Binder design against a consortin N-terminal domain-containing protein

The target was a consortin N-terminal domain-containing protein from Neopterygii, possibly just one domain of it.

Target sequence: MLSGGREGLFELGGRLQQQGESQAALHCFLSCLLGLPHVHSFPSLPNCLHQIAELFIEEKNVKALQFIQAEKMFYEVALIELTALQGAAEELSELASQAQDYERLAQLCIMSKPHLALEYSGKATKIRQKAFGNDHPITARSLELLASVYAEIGKTEYSSLGQCVTALSKSMTPTEAFSHASRSTASSHRERRSDVRHHHRKEPHPLPEVPM

Starting minibinder: MTIEEVRELSEVAKRRGDAESGRRLLEIFILLIAVEVEPGSEADRIIREVEAASPDWLEDLRRAAREQ

This is the structural model for those sequences.
Amino acid sequence: MLSGGREGLFELGGRLQQQGESQAALHCFLSCLLGLPHVHSFPSLPNCLHQIAELFIEEKNVKALQFIQAEKMFYEVALIELTALQGAAEELSELASQAQDYERLAQLCIMSKPHLALEYSGKATKIRQKAFGNDHPITARSLELLASVYAEIGKTEYSSLGQCVTALSKSMTPTEAFSHASRSTASSHRERRSDVRHHHRKEPHPLPEVPM
Amino acid sequence: MTIEEVRELSEVAKRRGDAESGRRLLEIFILLIAVEVEPGSEADRIIREVEAASPDWLEDLRRAAREQ
Repeated sequence: MLSGGREGLFELGGRLQQQGESQAALHCFLSCLLGLPHVHSFPSLPNCLHQIAELFIEEKNVKALQFIQAEKMFYEVALIELTALQGAAEELSELASQAQDYERLAQLCIMSKPHLALEYSGKATKIRQKAFGNDHPITARSLELLASVYAEIGKTEYSSLGQCVTALSKSMTPTEAFSHASRSTASSHRERRSDVRHHHRKEPHPLPEVPM
Repeated sequence: MTIEEVRELSEVAKRRGDAESGRRLLEIFILLIAVEVEPGSEADRIIREVEAASPDWLEDLRRAAREQ
């Protein structure tokens, strides 16, 4: 079956070789190489080089060595490409791990030390923006966390003002109302080896409540 | 540009982990060995075009090869 172009010519060469027409097959295989613009445009290229080398070996023609070398070079380039892809994947994995650690640190300290959580969530966001881009869902998760940290900072400042007002009211009219200053805030989520997105946006009420 | 030079530059590209240059050198190598078996002018034209363009990647590899 001929699929046209170089692949079809390669298939023809293979059939001629099976029929014992070695010189015609060799001509087909060599013709596949003429004017080849890019190695990726001929998927059977390494197989073609291999068959040419085998046919020259059968003829005891030293030109086989050049086609063996070409096949070797093909696989060497492929190995370089694969190694580079593995290195890039390893770098992205390390950056993802670092960003996740910062995210966890921010989640752990968002209630007690929200300004420190701001630093950690900012670092996670920067890493994810650089590594994955601004449009990636993992970057969006970092931006949501950063927004939650800002909301918590605002709630803490508002709560502190309310406590000051209560203390002033208590010193003018001595009452026990000051002792009710404690508040529950939304708990932080802990992420463990999961890519689960937490998407929540809650319309704030003037009295602060930490979005989760 | 000769088969031996292309082979030498391919080794430089390999040692540097430069897959793109290695691919381009492979393409040139295939043209050179095919022309030696079935002569024609198309491969010579392509090779001359690469030489005339003197692309930065080729000049960089040639410089690296001289330092070895």

All structures and binding changes here were predicted by computer, and none were measured in the lab.

The first step was E38Q. The binder's loop residue Glu38 hydrogen-bonded to target His27 and rested against target Leu30. Predicted affinity matched that of the starting design, which remained the current lead. Gln38 kept both interactions, suggesting that the negative charge was dispensable.

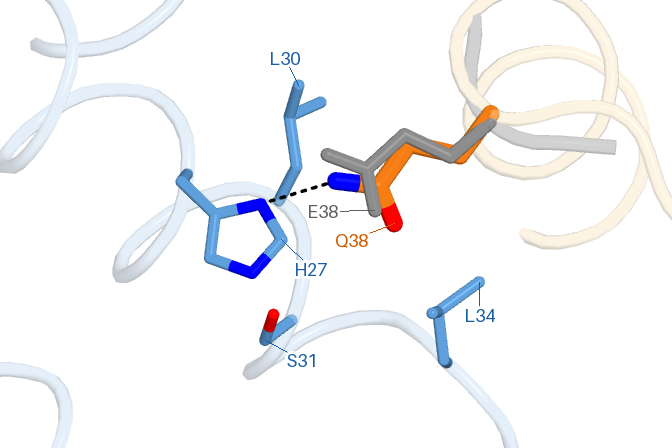
E38Q near target His27, Leu30 and Leu34, with the old side chain gray, the new one orange and target residues blue. Each close-up shows one of several predicted models, with close polar atoms joined by dashes; the text goes by what most predictions agree on, which may be fewer bonds.

Next came L25V in helix 2, where Leu25 only grazed target Met73. With this mutation, the current lead was matched as a predicted binder and stayed in place. Val25 made equally little contact, so side-chain size probably mattered little here.

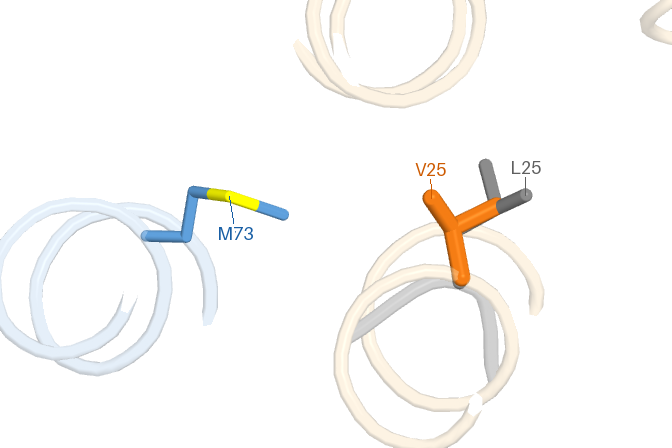
L25V beside target Met73.

I30E changed a helix 2 isoleucine that nestled against target Leu33 and Leu45. For this variant, binding was expected to be far weaker than the current lead's. No reliable bound arrangement emerged. A carboxylate among leucines gives up water without gaining a polar partner, which likely explained the result.

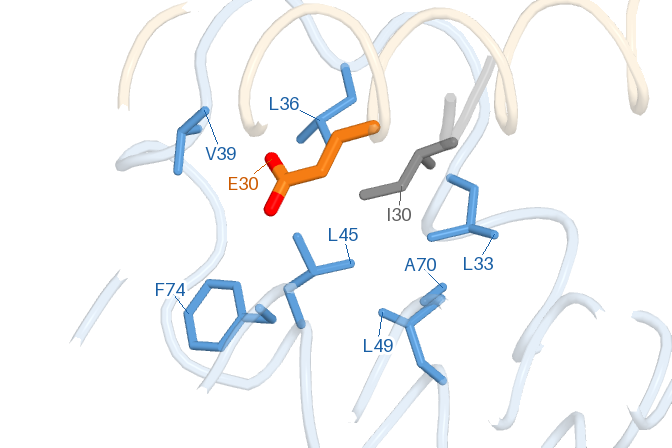
I30E with target Leu33, Leu45 and Leu49.

E27L, also in helix 2, replaced a glutamate that lay against target His38 and Val39 and hydrogen-bonded to the latter's backbone. Predicted engagement was enhanced, making this the current lead. Leu27 lost the hydrogen bond but added target Leu36 to its contacts, while binder Ile30 reached target Leu49 and binder Arg23 formed a salt bridge with target Glu81. An uncharged residue probably suited this partly hydrophobic loop better.

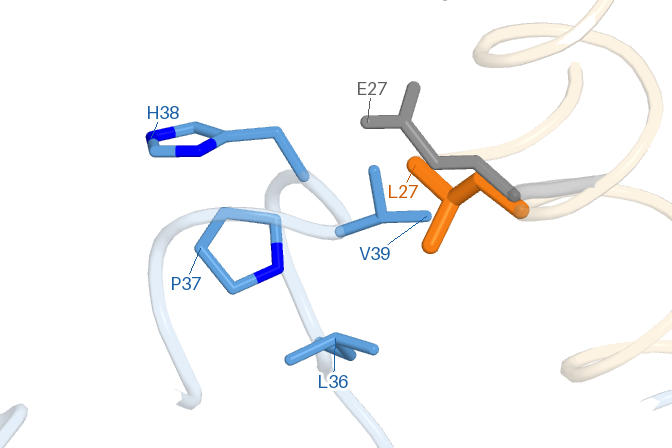
E27L against target Leu36, Pro37, His38 and Val39.

S10F+A19L+L27Q followed. The binder's Ser10, in helix 1, skimmed target Met73; Ala19, in helix 2, touched target Ile80; and Leu27 lay along the loop just described. Predicted affinity increased, and all three mutations were carried forward. Phe10 spread over target Met73, Glu76 and Val77, Leu19 added Glu81, and Gln27 hydrogen-bonded to the backbone of Leu36 and Pro37. Both aromatic packing and neutral hydrogen bonding plausibly helped, though neither was isolated.

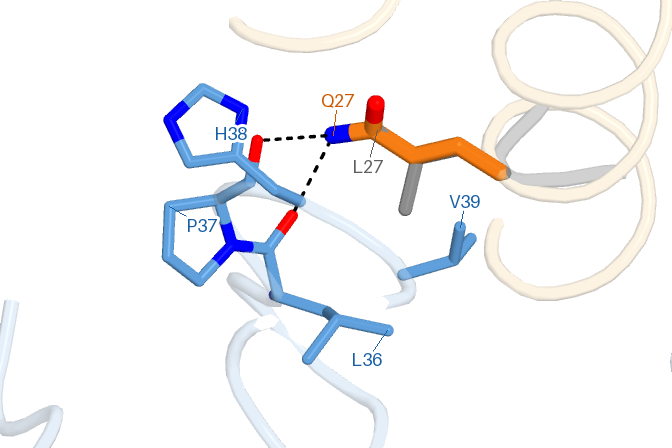
L27Q with target Leu36, Pro37 and Val39.

The next step was F10H+R23W+I33L+E36S. Besides Phe10, this changed Arg23 and Ile33 in helix 2 and the loop residue Glu36. Arg23 touched target Val39 and paired with Glu81, Ile33 sat against target Gln66 and Phe67, and Glu36 hydrogen-bonded to Gln66. The current lead remained the better predicted binder. His10 lost target Glu76, Ser36 lost the hydrogen bond, and the binder's Leu33 kept the old contacts. Trp23 reached target His40, Phe74, Val77 and Ala78 but gave up the salt bridge, and its broader packing apparently did not offset the losses.

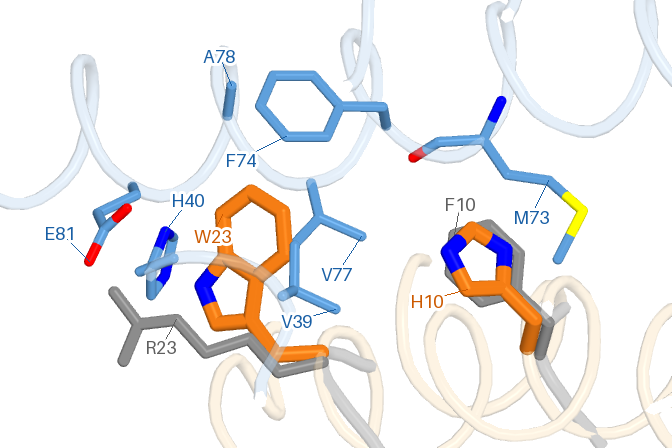
R23W and F10H with target Val39, His40, Met73, Phe74 and Val77.

R23F+A34V+E42L changed Arg23 again, along with Ala34, which touched target Leu33 and Leu34 from helix 2, and Glu42, a helix 3 residue without a consistent partner. Binding was expected to be weaker, so the current lead stood. Phe23 contacted target Val39, His40, Val77 and Glu81, Val34 added Phe67, and Leu42 reached Gly35. The salt bridge disappeared, as did binder Phe10's contact with target Glu76. An aromatic ring may have fitted position 23 poorly, though it was never tried alone.

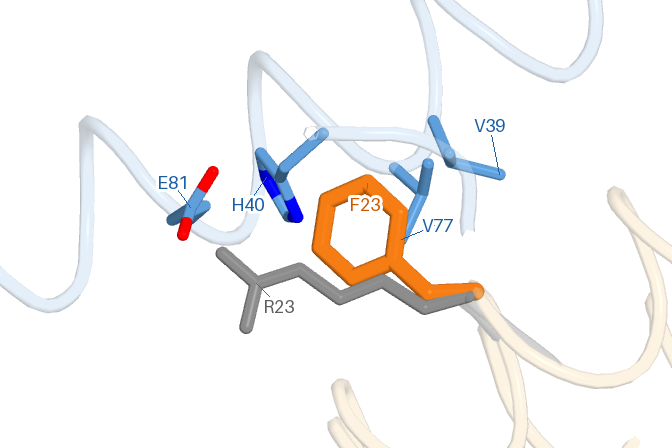
R23F among target Val39, His40, Val77 and Glu81.

In A13Y+L19M+G22N+I46K, the outgoing residues were Ala13 in helix 1, which brushed target Ile80; Leu19, against Ile80 and Glu81; Gly22 in helix 2, just reaching Val77; and Ile46 in helix 3, against Gly35. Predicted engagement was severely impaired. Tyr13 found no stable partner, Met19 extended to target Ala84, Asn22 grazed Val77 and Ile80, and Lys46 still met Gly35. These modest changes did not explain so large a drop, although enlarging the small residues at 13 and 22 might have crowded the binder's helices.

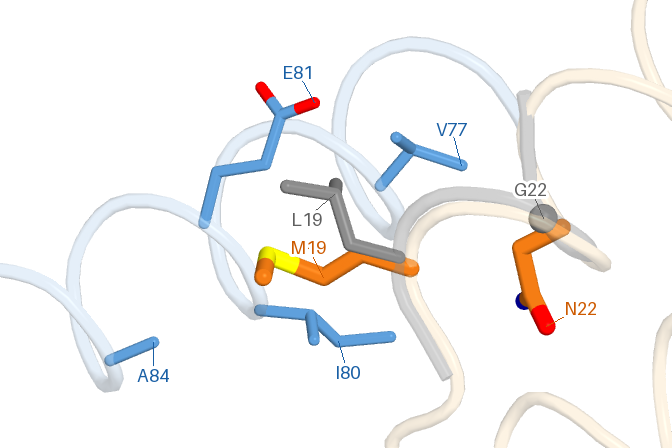
L19M and G22N near target Val77, Ile80, Glu81 and Ala84.

R7I+L19N+F29M+V35M combined another change to Leu19 with mutations of Arg7 in helix 1, which skimmed target Gln69; Phe29 in helix 2, which covered Gln69, Ala70 and Met73; and loop residue Val35, which brushed target Leu34. Predicted affinity decreased relative to the current lead. Ile7 settled against Gln69, Met29 lost Ala70, and Met35 had no lasting contact. Asn19 kept the old partners, but placing a polar amide against target Ile80 may have been costly.

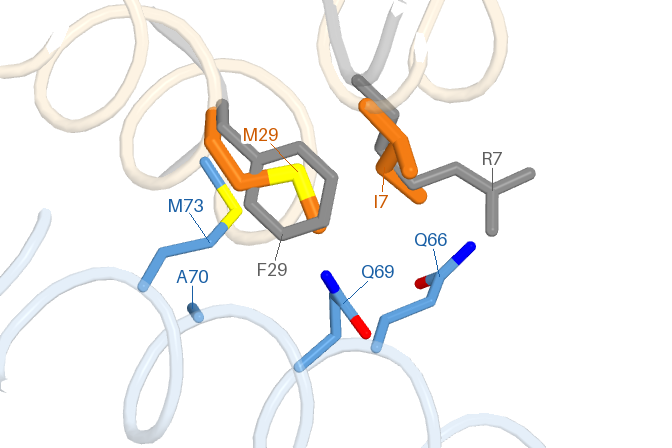
F29M and R7I with target Gln69, Ala70 and Met73.

R7L then changed Arg7 alone, removing its light touch on target Gln69. The variant equalled the current lead as a predicted binder and was not kept. Leu7 lay against target Gln69 and Met73, so extra hydrophobic contact here seemingly offered little.

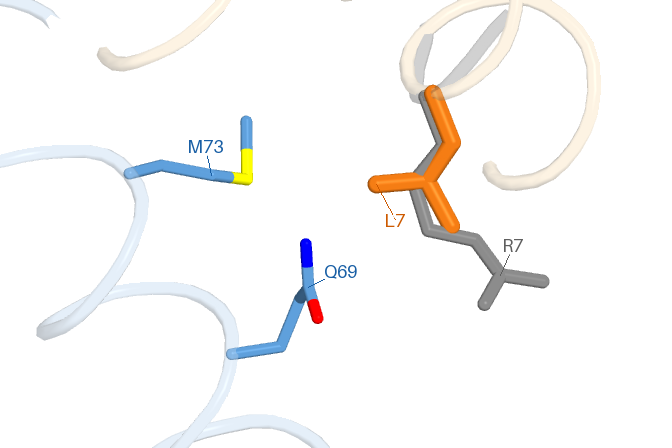
R7L beside target Gln69 and Met73.

Q27W+F29I+A34V replaced Gln27, with its hydrogen bonds to the target loop; Phe29, over target Gln69, Ala70 and Met73; and Ala34, against target Leu33 and Leu34. Binding was expected to be on par with the current lead's, and the lead was retained. Trp27 still hydrogen-bonded to target Leu36's backbone, but Ile29 kept only Met73 and Val34 only Leu33. Binder Glu38 also lost its bond to target His27. The contacts did not explain why these losses were tolerated.

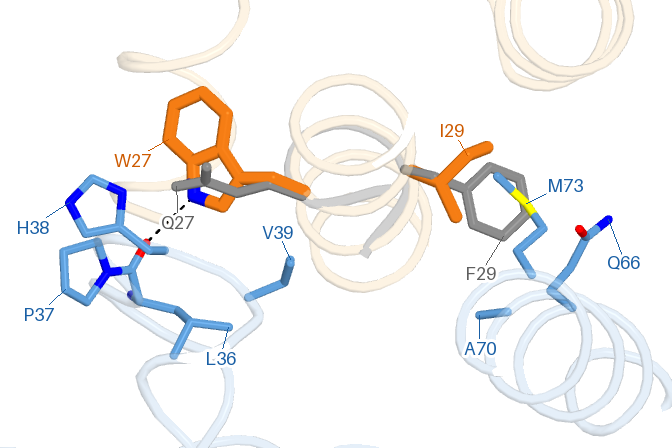
Q27W and F29I with target Leu36, Pro37, Val39 and Met73.

Q27L+I30Q+I33F+A34V ran along helix 2. Besides the binder's Gln27 and Ala34, it replaced Ile30, which met target Leu33, Leu45 and Leu49, and Ile33, against target Gln66 and Phe67. Predicted engagement suffered badly. Leu27 touched target Leu36 and Val39, Phe33 kept the old partners, and Val34 traded Leu34 for Phe67, but Gln30 hardly reached even target Leu33. Given the result with I30E, a polar residue in the leucine cluster was the likeliest cause.

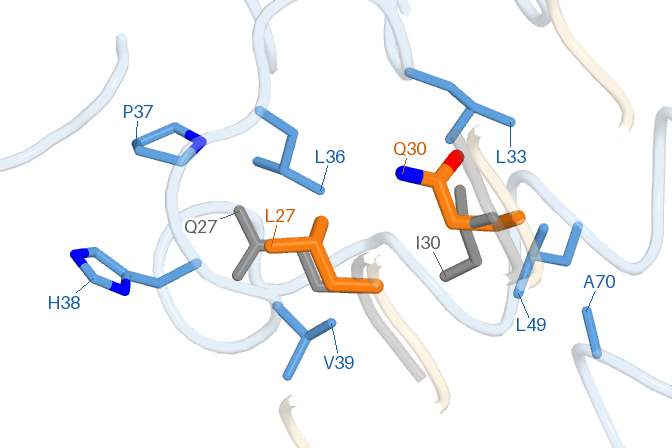
Q27L and I30Q with target Leu33, Leu36, Val39 and Leu49.

G22R+Q27R+I46L altered Gly22 near target Val77, Gln27 on the target loop, and Ile46 against target Gly35. Predicted affinity fell below the current lead's. Arg22 only grazed Val77 and Ile80, Arg27 kept the backbone hydrogen bonds but swapped Val39 for Pro37, and Leu46 stayed on Gly35. Binder Phe10 and Lys14 both stopped packing against target Glu76, hinting that a large residue at 22 displaced helix 1.

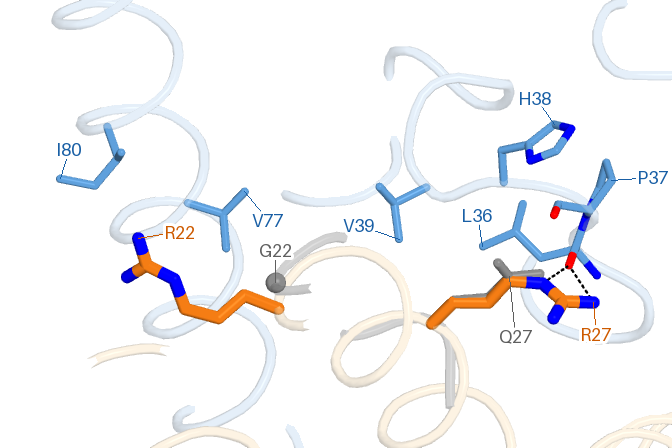
Q27R and G22R with target Leu36, Pro37, Val77 and Ile80.

K14M+F29M+V37I+E38T came next. Helix 1's Lys14 formed a salt bridge with target Glu76 and touched Ile80, while loop residue Val37 contacted target Leu30, Phe56 and Phe67. Phe29 and Glu38 had the partners described earlier. The current lead was again the better predicted binder. Met14 lay against target Val77 and Ile80, Met29 kept only Met73, Ile37 lost Phe56, and Thr38 moved to Leu34. Since similar losses at 29 and 38 had been tolerated, the missing salt bridge was a reasonable suspect.

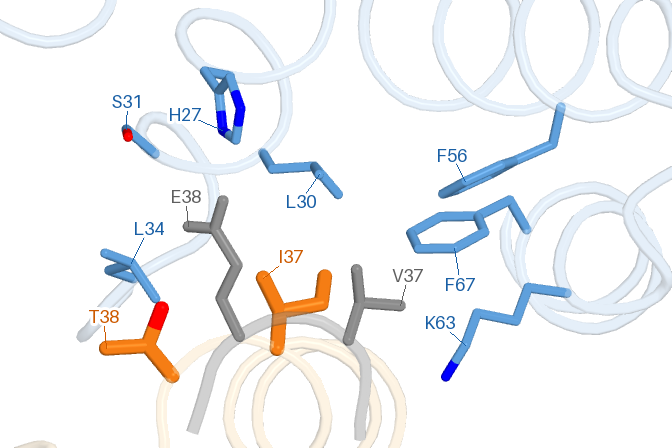
V37I and E38T with target His27, Leu30, Leu34, Phe56 and Phe67.

R7G+F10I+I33S+E42Y replaced Arg7 near target Gln69, Phe10 over target Met73, Glu76 and Val77, Ile33 against target Gln66 and Phe67, and the unpartnered Glu42. Binding was expected to be much weaker than the current lead's. Gly7 and Ile10 made only glancing contacts, and Tyr42 reached target Gly35. Ser33 hydrogen-bonded to Gln66 and still touched Phe67, but offered far less nonpolar surface. Reduced hydrophobic coverage at 10 and 33 probably contributed, and glycine may have loosened helix 1.

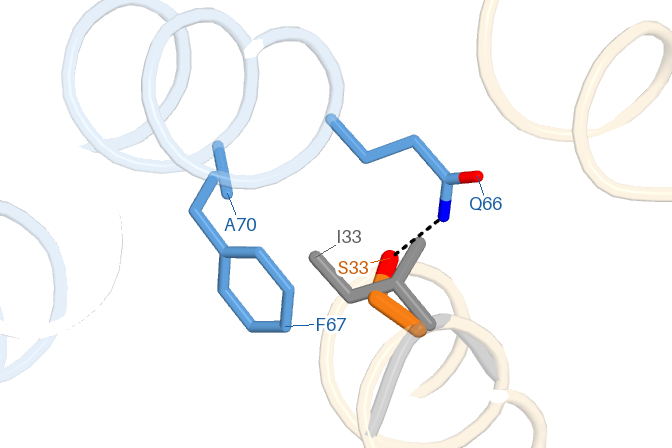
I33S near target Gln66, Phe67 and Ala70.

I3Y+L19A+R23I+V35G changed helix 1's Ile3, which skimmed target Gln66; Leu19, against target Ile80 and Glu81; Arg23, on Val39 and paired with Glu81; and Val35, which brushed target Leu34. Predicted engagement was enhanced, and this became the current lead. Tyr3 remained peripheral, Ala19 kept both partners, and Gly35 made no regular contact. Ile23 traded the salt bridge for packing on target Val39, Val77 and Glu81. Binder Leu31 gained target Gly35 and Leu36, although this had also happened in variants predicted to be weaker. A compact hydrophobe plausibly suited position 23, but no mutation could be credited alone.

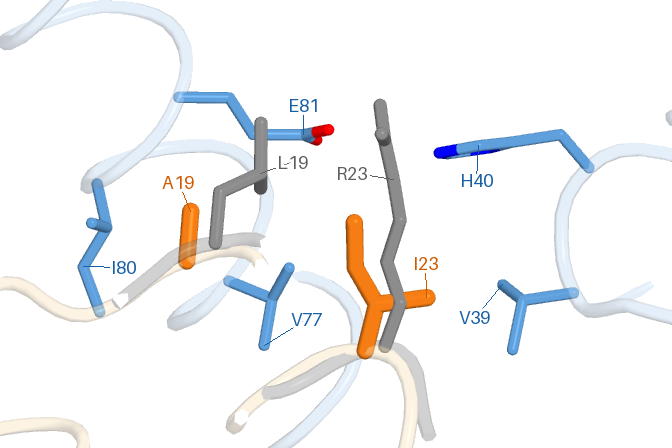
R23I and L19A with target Val39, Val77, Ile80 and Glu81.

That variant was the best overall, with far better predicted binding than the start and a confidently modelled interface. Its net changes were I3Y+S10F+R23I+E27Q+V35G.

Final sequence: MTYEEVRELFEVAKRRGDAESGIRLLQIFILLIAGEVEPGSEADRIIREVEAASPDWLEDLRRAAREQ

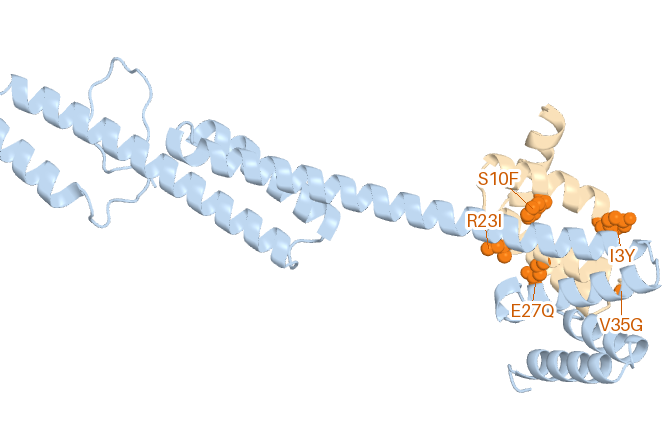
The final complex, with the target pale blue, the binder pale orange and side chains that differ from the start as orange spheres.

For this target, the predictions favored a largely hydrophobic face on binder helix 2. The clearest preference was for Ile30 among the target's leucines. Alongside it, binder Leu26 met target Val39, Ala70, Met73 and Phe74 (though it was never varied), Ile33 met Gln66 and Phe67, and Phe29 covered Met73, with some room for substitution. Position 27 favored an uncharged residue, with glutamine able to bond to the target loop's backbone. Evidence from combined mutations also favored Phe10 over target Met73 and Val77, Lys14 opposite target Glu76, isoleucine at 23, and alanine or leucine at 19.

Above all, the predictions argued against polar or charged residues at binder position 30. More tentatively, they disfavored serine at 33, aromatics at 23 and larger residues at 13 and 22. Single mutations at 7, 25 and 38 changed little, and extra contacts alone were no guarantee of stronger predicted binding.